The binder, a nanobody, covers a patch of helices and loops on a cyclin-like domain-containing protein from flowering plants (Mesangiospermae). This surface mixes leucines and valines with polar and charged side chains.

Target sequence: MKILGEALKLCQPINSNSISVHRPRFCTLLQLNKSAQELAAHIGEVVINKCFCTRRNPISISAADIYLACQLEDKRKTQAEICKVTGLTEVTLCKVYKELQQCPP

Starting nanobody: EVQLVESGGGVVQPGGSLRLSCVASRIDFSSNNWAWYRQTPGNQRDWLATIFISGGELYADSVKGRFTVSRDNAKNTVYLQMNSLRPEDTALYYCRDINYGYWGQGTLVTVSS

Folding the sequences together gives this model.
Amino acid sequence: MKILGEALKLCQPINSNSISVHRPRFCTLLQLNKSAQELAAHIGEVVINKCFCTRRNPISISAADIYLACQLEDKRKTQAEICKVTGLTEVTLCKVYKELQQCPP
Amino acid sequence: EVQLVESGGGVVQPGGSLRLSCVASRIDFSSNNWAWYRQTPGNQRDWLATIFISGGELYADSVKGRFTVSRDNAKNTVYLQMNSLRPEDTALYYCRDINYGYWGQGTLVTVSS
């Protein structure tokens, strides 16, 4: 159990580090306040641990986390705005956001 | 016209428990994500918890382990179970539909000895 738990942490850093590197830059380009940035980071931690260990690339996960954080903070950004700063297509962001909403209990 | 009606607020002593309810009407409840917030005078509404369409739960650190969000799609109702209440939990509590951004009118929770 301890060894499995440590292995899961090591799995998380591969995707987690990529998410944490990109999220601050995207948040700055979207002009989000600190509260929205902290919420996006919190969502990312939950999503990585529960839902998407290796399923999507980190940029896609970061974009979906930011989109949800903006909705929760009532600092709404369009999917087009988020795609402009992240380089994703709107189709990709829509799919990843839909998958995020299916996070298991 | 979408209506969200919170209930279950009241006065409790520290360490007590309350269960808040939010009944939604004229909205497709089961296809939406739902969240709880609270607000004290002079402050912004603070996000507390979200429950996804899937039943997945997300919590603010300030309430994790003490509050539990749940939903009953058959009753168009989202719940917030609040345990181990503290005086700093005194606030007006709101539910919200995240997809469209509708708010309820709030239910008051007062935690005092």
């Amino acid at each position: 159990m301890k060894i499995l738990g440590e292995a899961l942490k090591l799995c998380q850093p591969i995707n987690s580090n990529s998410i944490s590197v990109h999220r601050p830059r995207f948040c700055t380009l979207l002009q989000l306040n600190k509260s929205a940035q902290e919420l996006a980071a919190h969502i990312g931690e939950v999503v990585i641990n529960k839902c998407f260990c290796t399923r999507r690339n980190p940029i896609s996960i970061s974009a979906a986390d930011i989109y949800l954080a903006c909705q929760l903070e009532d600092k709404r950004k369009t999917q087009a705005e988020i795609c402009k700063v992240t380089g994703l297509t709107e189709v990709t962001l829509c799919k990843v956001y839909k998958e995020l909403q299916q996070c298991p209990p | 016209e979408v209506q969200l009606v919170e209930s279950g607020g009241g006065v409790v002593q520290p360490g007590g428990s309350l269960r808040l309810s939010c009944v939604a009407s004229r909205i497709d409840f089961s296809s939406n994500n739902w969240a709880w917030y609270r607000q004290t005078p002079g402050n912004q509404r603070d996000w507390l918890a979200t429950i996804f369409i899937s039943g997945g739960e997300l919590y603010a650190d300030s309430v994790k382990g003490r509050f539990t969000v749940s939903r009953d799609n058959a009753k168009n109702t989202v719940y917030l179970q609040m345990n181990s209440l503290r005086p700093e939990d005194t606030a007006l509590y709101y539910c919200r539909d995240i997809n469209y951004g509708y708010w309820g009118q709030g239910t008051l929770v007062t935690v005092s000895s």

All structures and outcomes here come from computation, and none has been confirmed by experiment. Numbering is sequential along each chain, not by an antibody scheme. Replaced residues belong to the binder, and their contact partners to the target. Each mutant is made from and compared with the reference, the best design so far.

## Mutant 1

The first mutant combines Ser54 to Thr and Leu58 to Ala, both in CDR2. Ser54 hydrogen-bonds to the backbone of Gln101 and Cys103 and touches Gln102; Leu58 rests against Val46. Predicted binding is far weaker. No reliable binding geometry emerges, and the two effects cannot be separated.

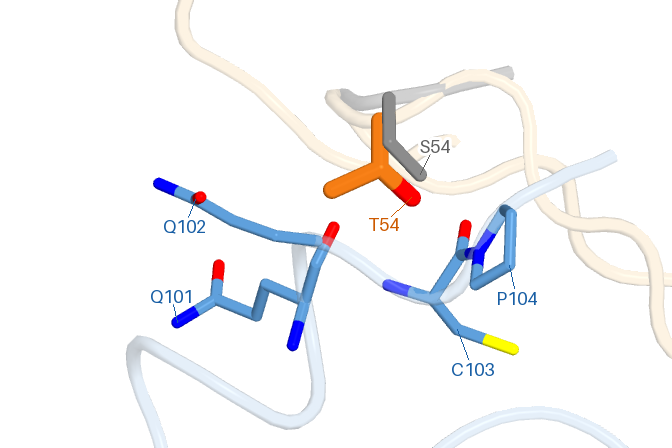
Ser54 to Thr, overlaid on the reference pose near target Gln101 to Pro104, with the old side chain gray, the new orange and the target blue. Each close-up shows one of several predicted models, with close polar atoms joined by dashes; some don't hold up in repeat predictions, and the text doesn't count them.

## Mutant 2

Phe52 to Tyr alters a ring lying against Leu68, Leu100, Gln101 and Cys103. This makes predicted binding much weaker. The binder's placement becomes uncertain, perhaps because the added hydroxyl suits these largely nonpolar surroundings poorly.

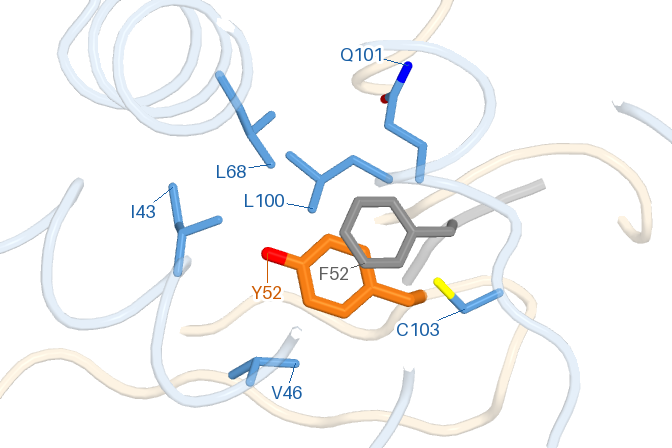
Phe52 to Tyr, with target Leu68, Leu100, Gln101 and Cys103.

## Mutant 3

Glu57 to Gln accompanies Ile98 to Val in CDR3. Their backbones hydrogen-bond to Lys50 and Arg76, respectively, and Ile98 touches Leu72. Predicted binding is stronger, and both replacements enter the reference. The bonds persist, while Val98 touches Gln71 as well as Leu72. The smaller side chain may fit more snugly, though either replacement could be responsible.

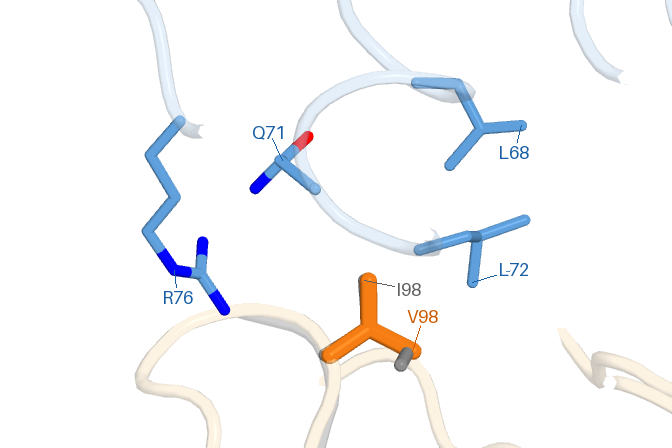
Ile98 to Val, with target Gln71, Leu72 and Arg76.

## Mutant 4

Ser54 to Gly removes the side chain that bonds to Gln101 and Cys103. The result is stronger predicted binding, so Gly54 is kept. Binder Gly54 and Ile53 now both form backbone-to-backbone hydrogen bonds with Gln101, and the Val98 backbone bonds to Gln71. Glycine probably lets CDR2 settle closer.

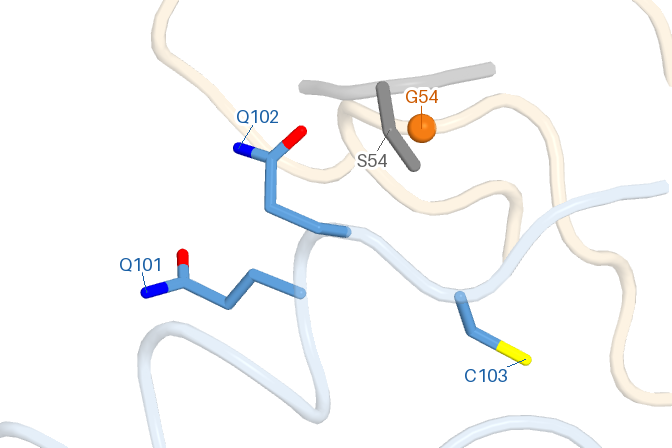
Ser54 to Gly, with target Gln101, Gln102 and Cys103.

## Mutant 5

Next come Ile53 to Ser and Gly56 to Val. Ile53 lies against Gln101, and the Gly56 backbone bonds to that of Cys103. Predicted binding weakens. Ser53 adds a bond to Gln101 but loses the packing; Val56 touches Lys50 and Cys103 but loses the backbone bond. Either loss might outweigh the gains.

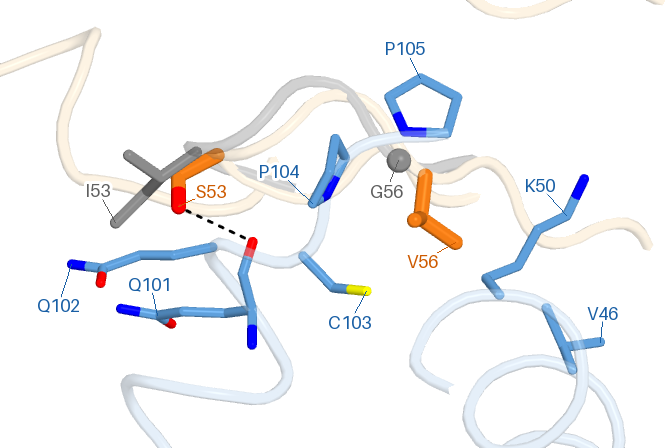
Gly56 to Val and Ile53 to Ser, with target Lys50, Gln101 and Cys103.

## Mutant 6

Gly55 to Leu is paired with Tyr59 to Glu. Gly55 grazes Cys103, Pro104 and Pro105, while the Tyr59 backbone bonds to His42. The pair gives far weaker predicted binding. Glu59 keeps its bond, but the binder shifts, with Leu55 against Leu100 and Gln101 and binder Phe52 parted from Leu100 and Cys103. Leucine may be competing for that surface, although Glu59 could also contribute.

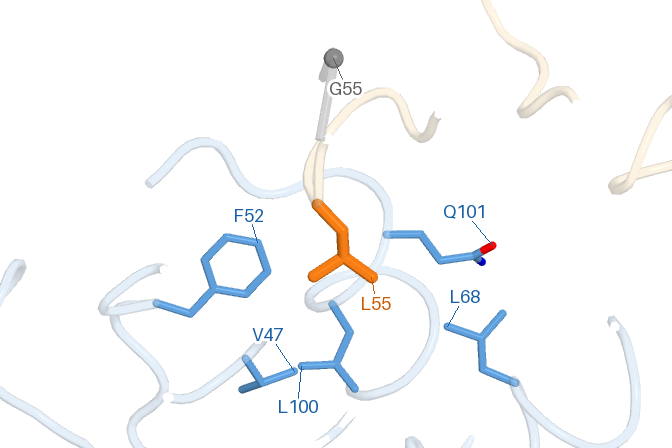
Gly55 to Leu near target Leu100 and Gln101, with the old binder overlaid on the new pose.

## Mutant 7

This mutant carries Leu58 to Thr and Arg96 to Phe. Leu58 touches His42, Ile43 and Val46. Arg96, though near the positive Arg76, forms a salt bridge with Asp74 and bonds to the Gln71 backbone. Predicted binding becomes much weaker. Thr58 reaches only Val46, and Phe96 merely touches Asp74, so lost packing and lost polar bonds are both plausible causes.

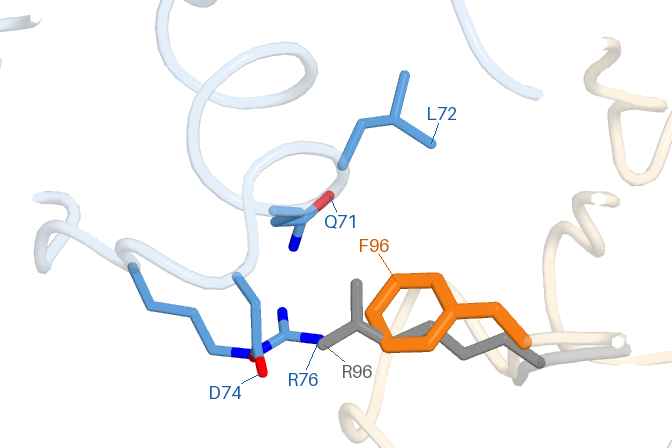
Arg96 to Phe, with target Gln71, Asp74 and Arg76.

## Mutant 8

Ser31 to Asn and Tyr100 to Asn affect the margins: Ser31 has no lasting contact, and Tyr100 only brushes Arg76. Predicted binding is essentially unchanged, and the reference stands. Both asparagines remain peripheral, which probably explains the tolerance.

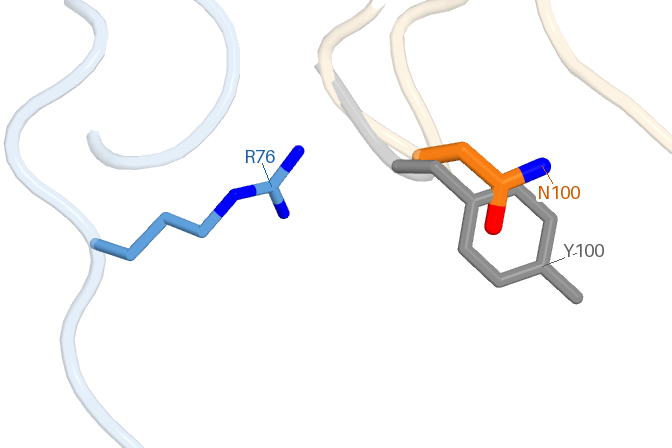
Tyr100 to Asn, with target Arg76.

## Mutant 9

Asn33 to Arg replaces a CDR1 residue that touches and hydrogen-bonds to Gln101. Far weaker binding is predicted. The complex has no dependable arrangement to inspect, but a long, charged side chain may be hard to accommodate here.

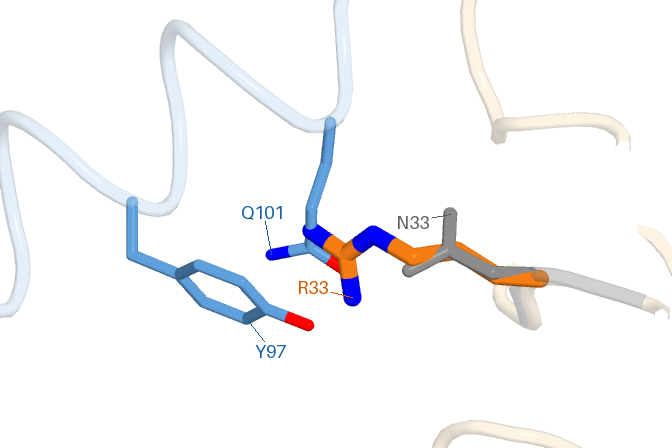
Arg replacing Asn33, overlaid on the reference pose near target Tyr97 and Gln101.

## Mutant 10

Gly55 to Trp comes with Val98 to His. Gly55 skims Cys103 to Pro105; Val98 touches Leu72 and bonds through its backbone to Gln71 and Arg76. Predicted binding is again much weaker. Either ring might crowd the interface, but the pose is too uncertain to tell.

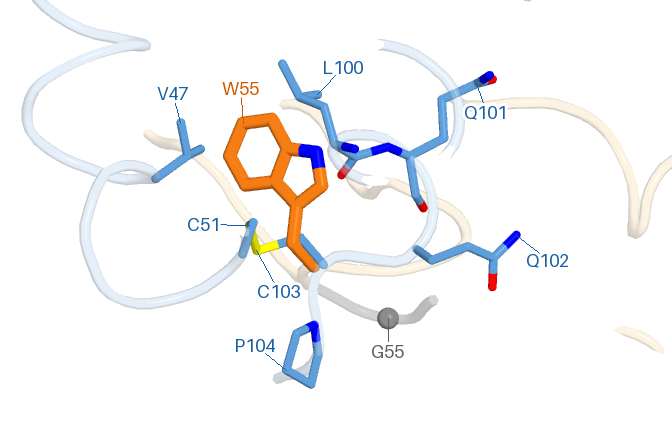
Gly55 to Trp, overlaid on the reference pose near target Leu100 to Pro104.

## Mutant 11

Here Gly54 to Asn joins Tyr100 to Asn. Gly54 bonds to the Gln101 backbone, and Tyr100 is at the fringe near Arg76. Predicted binding weakens sharply. Asn54 touches Gln102, and binder positions 53 and 54 both lose their backbone bonds to Gln101. Since Asn100 is tolerated in mutant 8, Asn54 is the likelier cause.

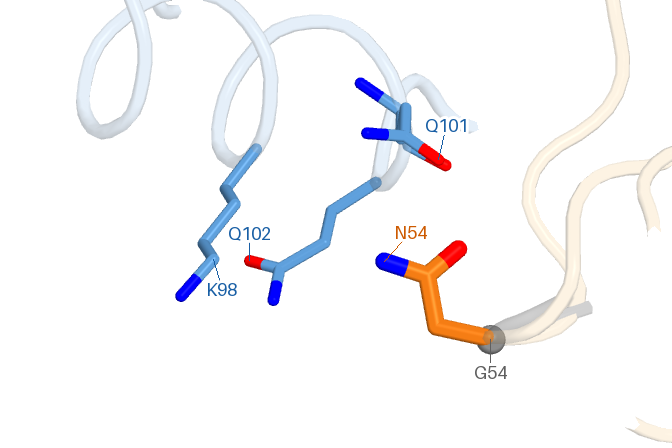
Gly54 to Asn near target Gln101 and Gln102, with the old binder overlaid on the new pose.

## Mutant 12

Gly54 to Met and Leu58 to Thr revisit the backbone bond to Gln101 and the packing against His42, Ile43 and Val46. Together they leave predicted binding far weaker. Met54 trades that bond for contact with Gln102, and Thr58 retains only Val46. Both losses may matter.

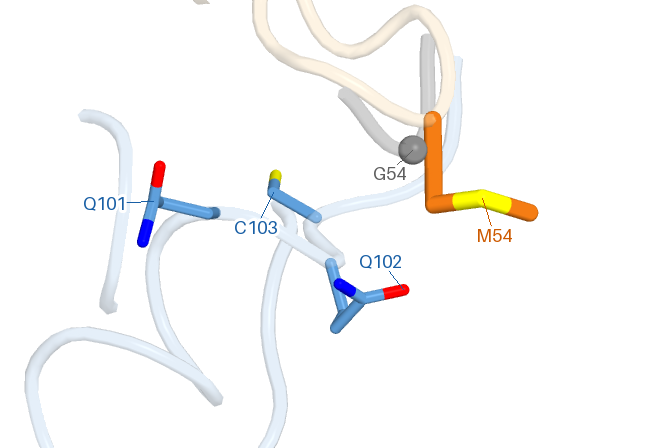
Gly54 to Met, with target Gln101, Gln102 and Cys103.

## Mutant 13

Phe52 to Leu is combined with Gly56 to Phe. Phe52 contacts Leu68, Leu100, Gln101 and Cys103, while Gly56 offers its backbone bond to Cys103. Predicted binding is stronger, and this becomes the reference. Leu52 retains Leu100 and Gln101. Phe56 keeps the backbone bond and spreads across Val46, Val47, Lys50, Cys51, Cys103, Pro104 and Pro105. Covering this largely nonpolar patch probably helps, though neither replacement is tested alone.

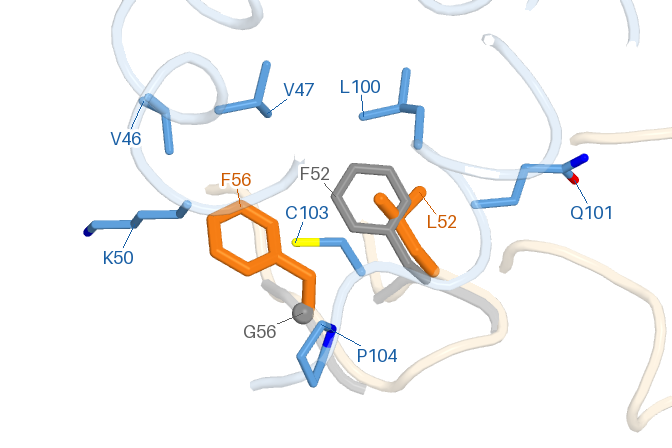
Gly56 to Phe and Phe52 to Leu, with target Val46, Val47, Lys50, Leu100 and Cys103.

## Mutant 14

Leu52 to His puts a polar ring where leucine meets Leu100 and Gln101. Much weaker predicted binding follows. His52 touches only Gln101, binder Ile53 loses its backbone bond, and Phe56 moves from Cys51 and Pro104 toward Leu100 and Gln101. As in mutant 2, polarity seems unwelcome here.

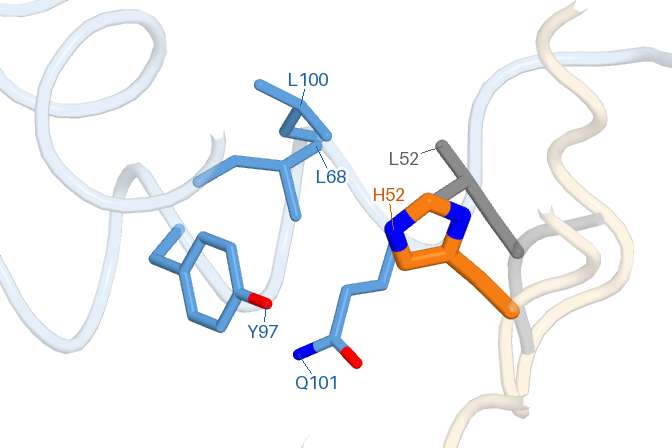
Leu52 to His, with target Leu68, Leu100 and Gln101.

## Mutant 15

Gly54 to Tyr adds a ring to a residue whose backbone bonds to Gln101. Predicted binding is weaker. Tyr54 touches Gln102 instead, and binder Phe56 loses its Cys51 contact and its bond to Cys103. Like Asn and Met, tyrosine appears to obstruct the close approach of the backbones.

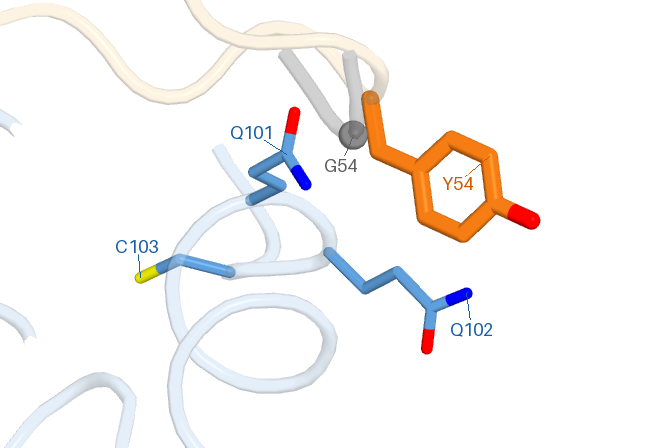
Gly54 to Tyr, with target Gln101, Gln102 and Cys103.

## Mutant 16

Leu52 to Tyr is paired with Tyr100 to Gln. Leu52 sits against target Leu100 and Gln101, whereas binder Tyr100 just grazes Arg76. The predicted binding is far weaker. Gln100 stays peripheral; Tyr52 reaches Leu68 but leaves Leu100, and binder Ile53 and Phe56 lose contacts. Mutant 2 points to Tyr52 as the probable cause.

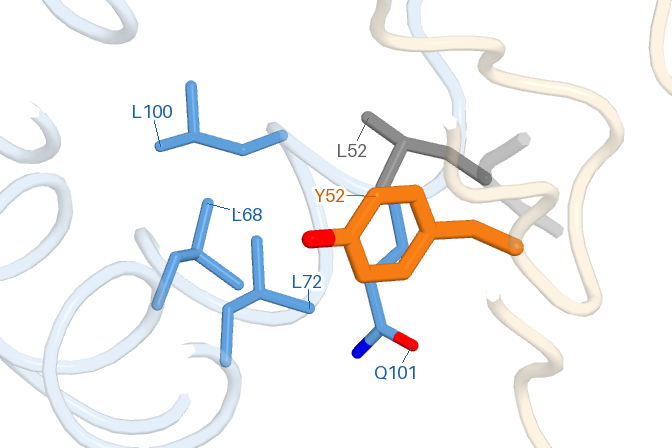
Leu52 to Tyr, with target Leu68, Leu100 and Gln101.

## Mutant 17

Asn33 to Tyr changes a residue now hydrogen-bonded to Tyr97 and Gln101. Predicted binding holds about steady, so Asn33 stays. Tyr33 keeps a bond to Tyr97 and lies against Leu68 and Gln101, perhaps offsetting its lost bond to Gln101. Bulk alone is therefore unlikely to explain the arginine result.

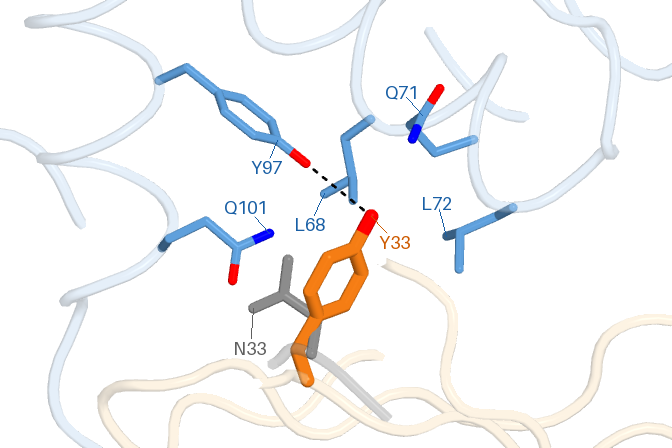
Asn33 to Tyr, with target Leu68, Tyr97 and Gln101.

## Mutant 18

Gly55 to Arg places a long side chain where glycine lightly touches Cys103 to Pro105. Little changes in predicted binding, and the reference is retained. Arg55 leans on Pro105, possibly leaving its charge in solvent.

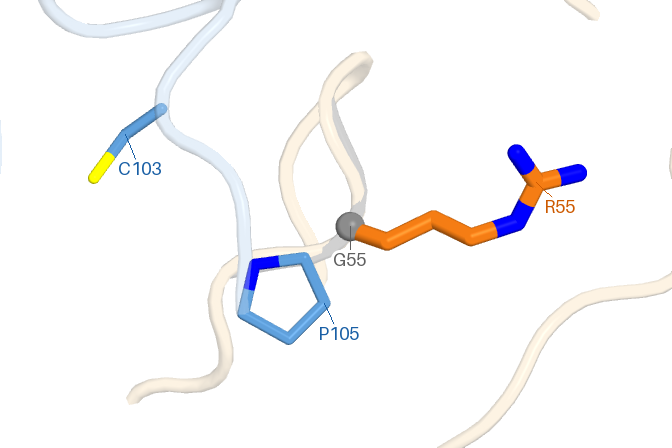
Gly55 to Arg, with target Cys103 and Pro105.

## What the target favors

The best design is mutant 13, which carries Phe52 to Leu, Ser54 to Gly, Gly56 to Phe, Glu57 to Gln and Ile98 to Val. Its interface is modelled with confidence, and its predicted binding is far stronger than that of the starting nanobody.

Final nanobody: EVQLVESGGGVVQPGGSLRLSCVASRIDFSSNNWAWYRQTPGNQRDWLATILIGGFQLYADSVKGRFTVSRDNAKNTVYLQMNSLRPEDTALYYCRDVNYGYWGQGTLVTVSS

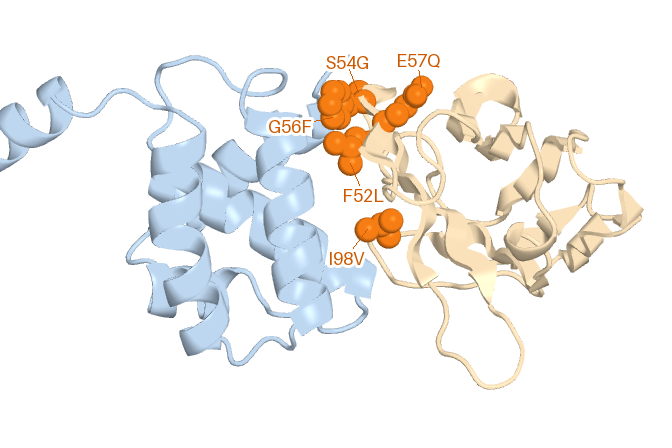
The final complex, with the target pale blue, the binder pale orange and side chains differing from the start as orange spheres.

The predictions favor a CDR2 that combines backbone hydrogen bonds with nonpolar packing: Leu or Phe at binder position 52 against target Leu100, Gly at 54 beside Gln101, and, in partnership with Leu52, Phe at 56 across the patch from Val46 to Pro105. Binder Ile53, Leu58, Val98 and the salt-bridging Arg96 appear worth keeping, although the evidence comes from paired replacements. Framework Tyr37 and Trp47 contact target Leu72 but are untested.

Binder position 33 accepts Asn or Tyr, both bonding to target Tyr97, while 31 and 100 seem tolerant and 55 accepts Arg. The predictions argue against polar rings at 52, anything larger than serine at 54, Arg at 33 and, less certainly, large hydrophobic side chains at 55.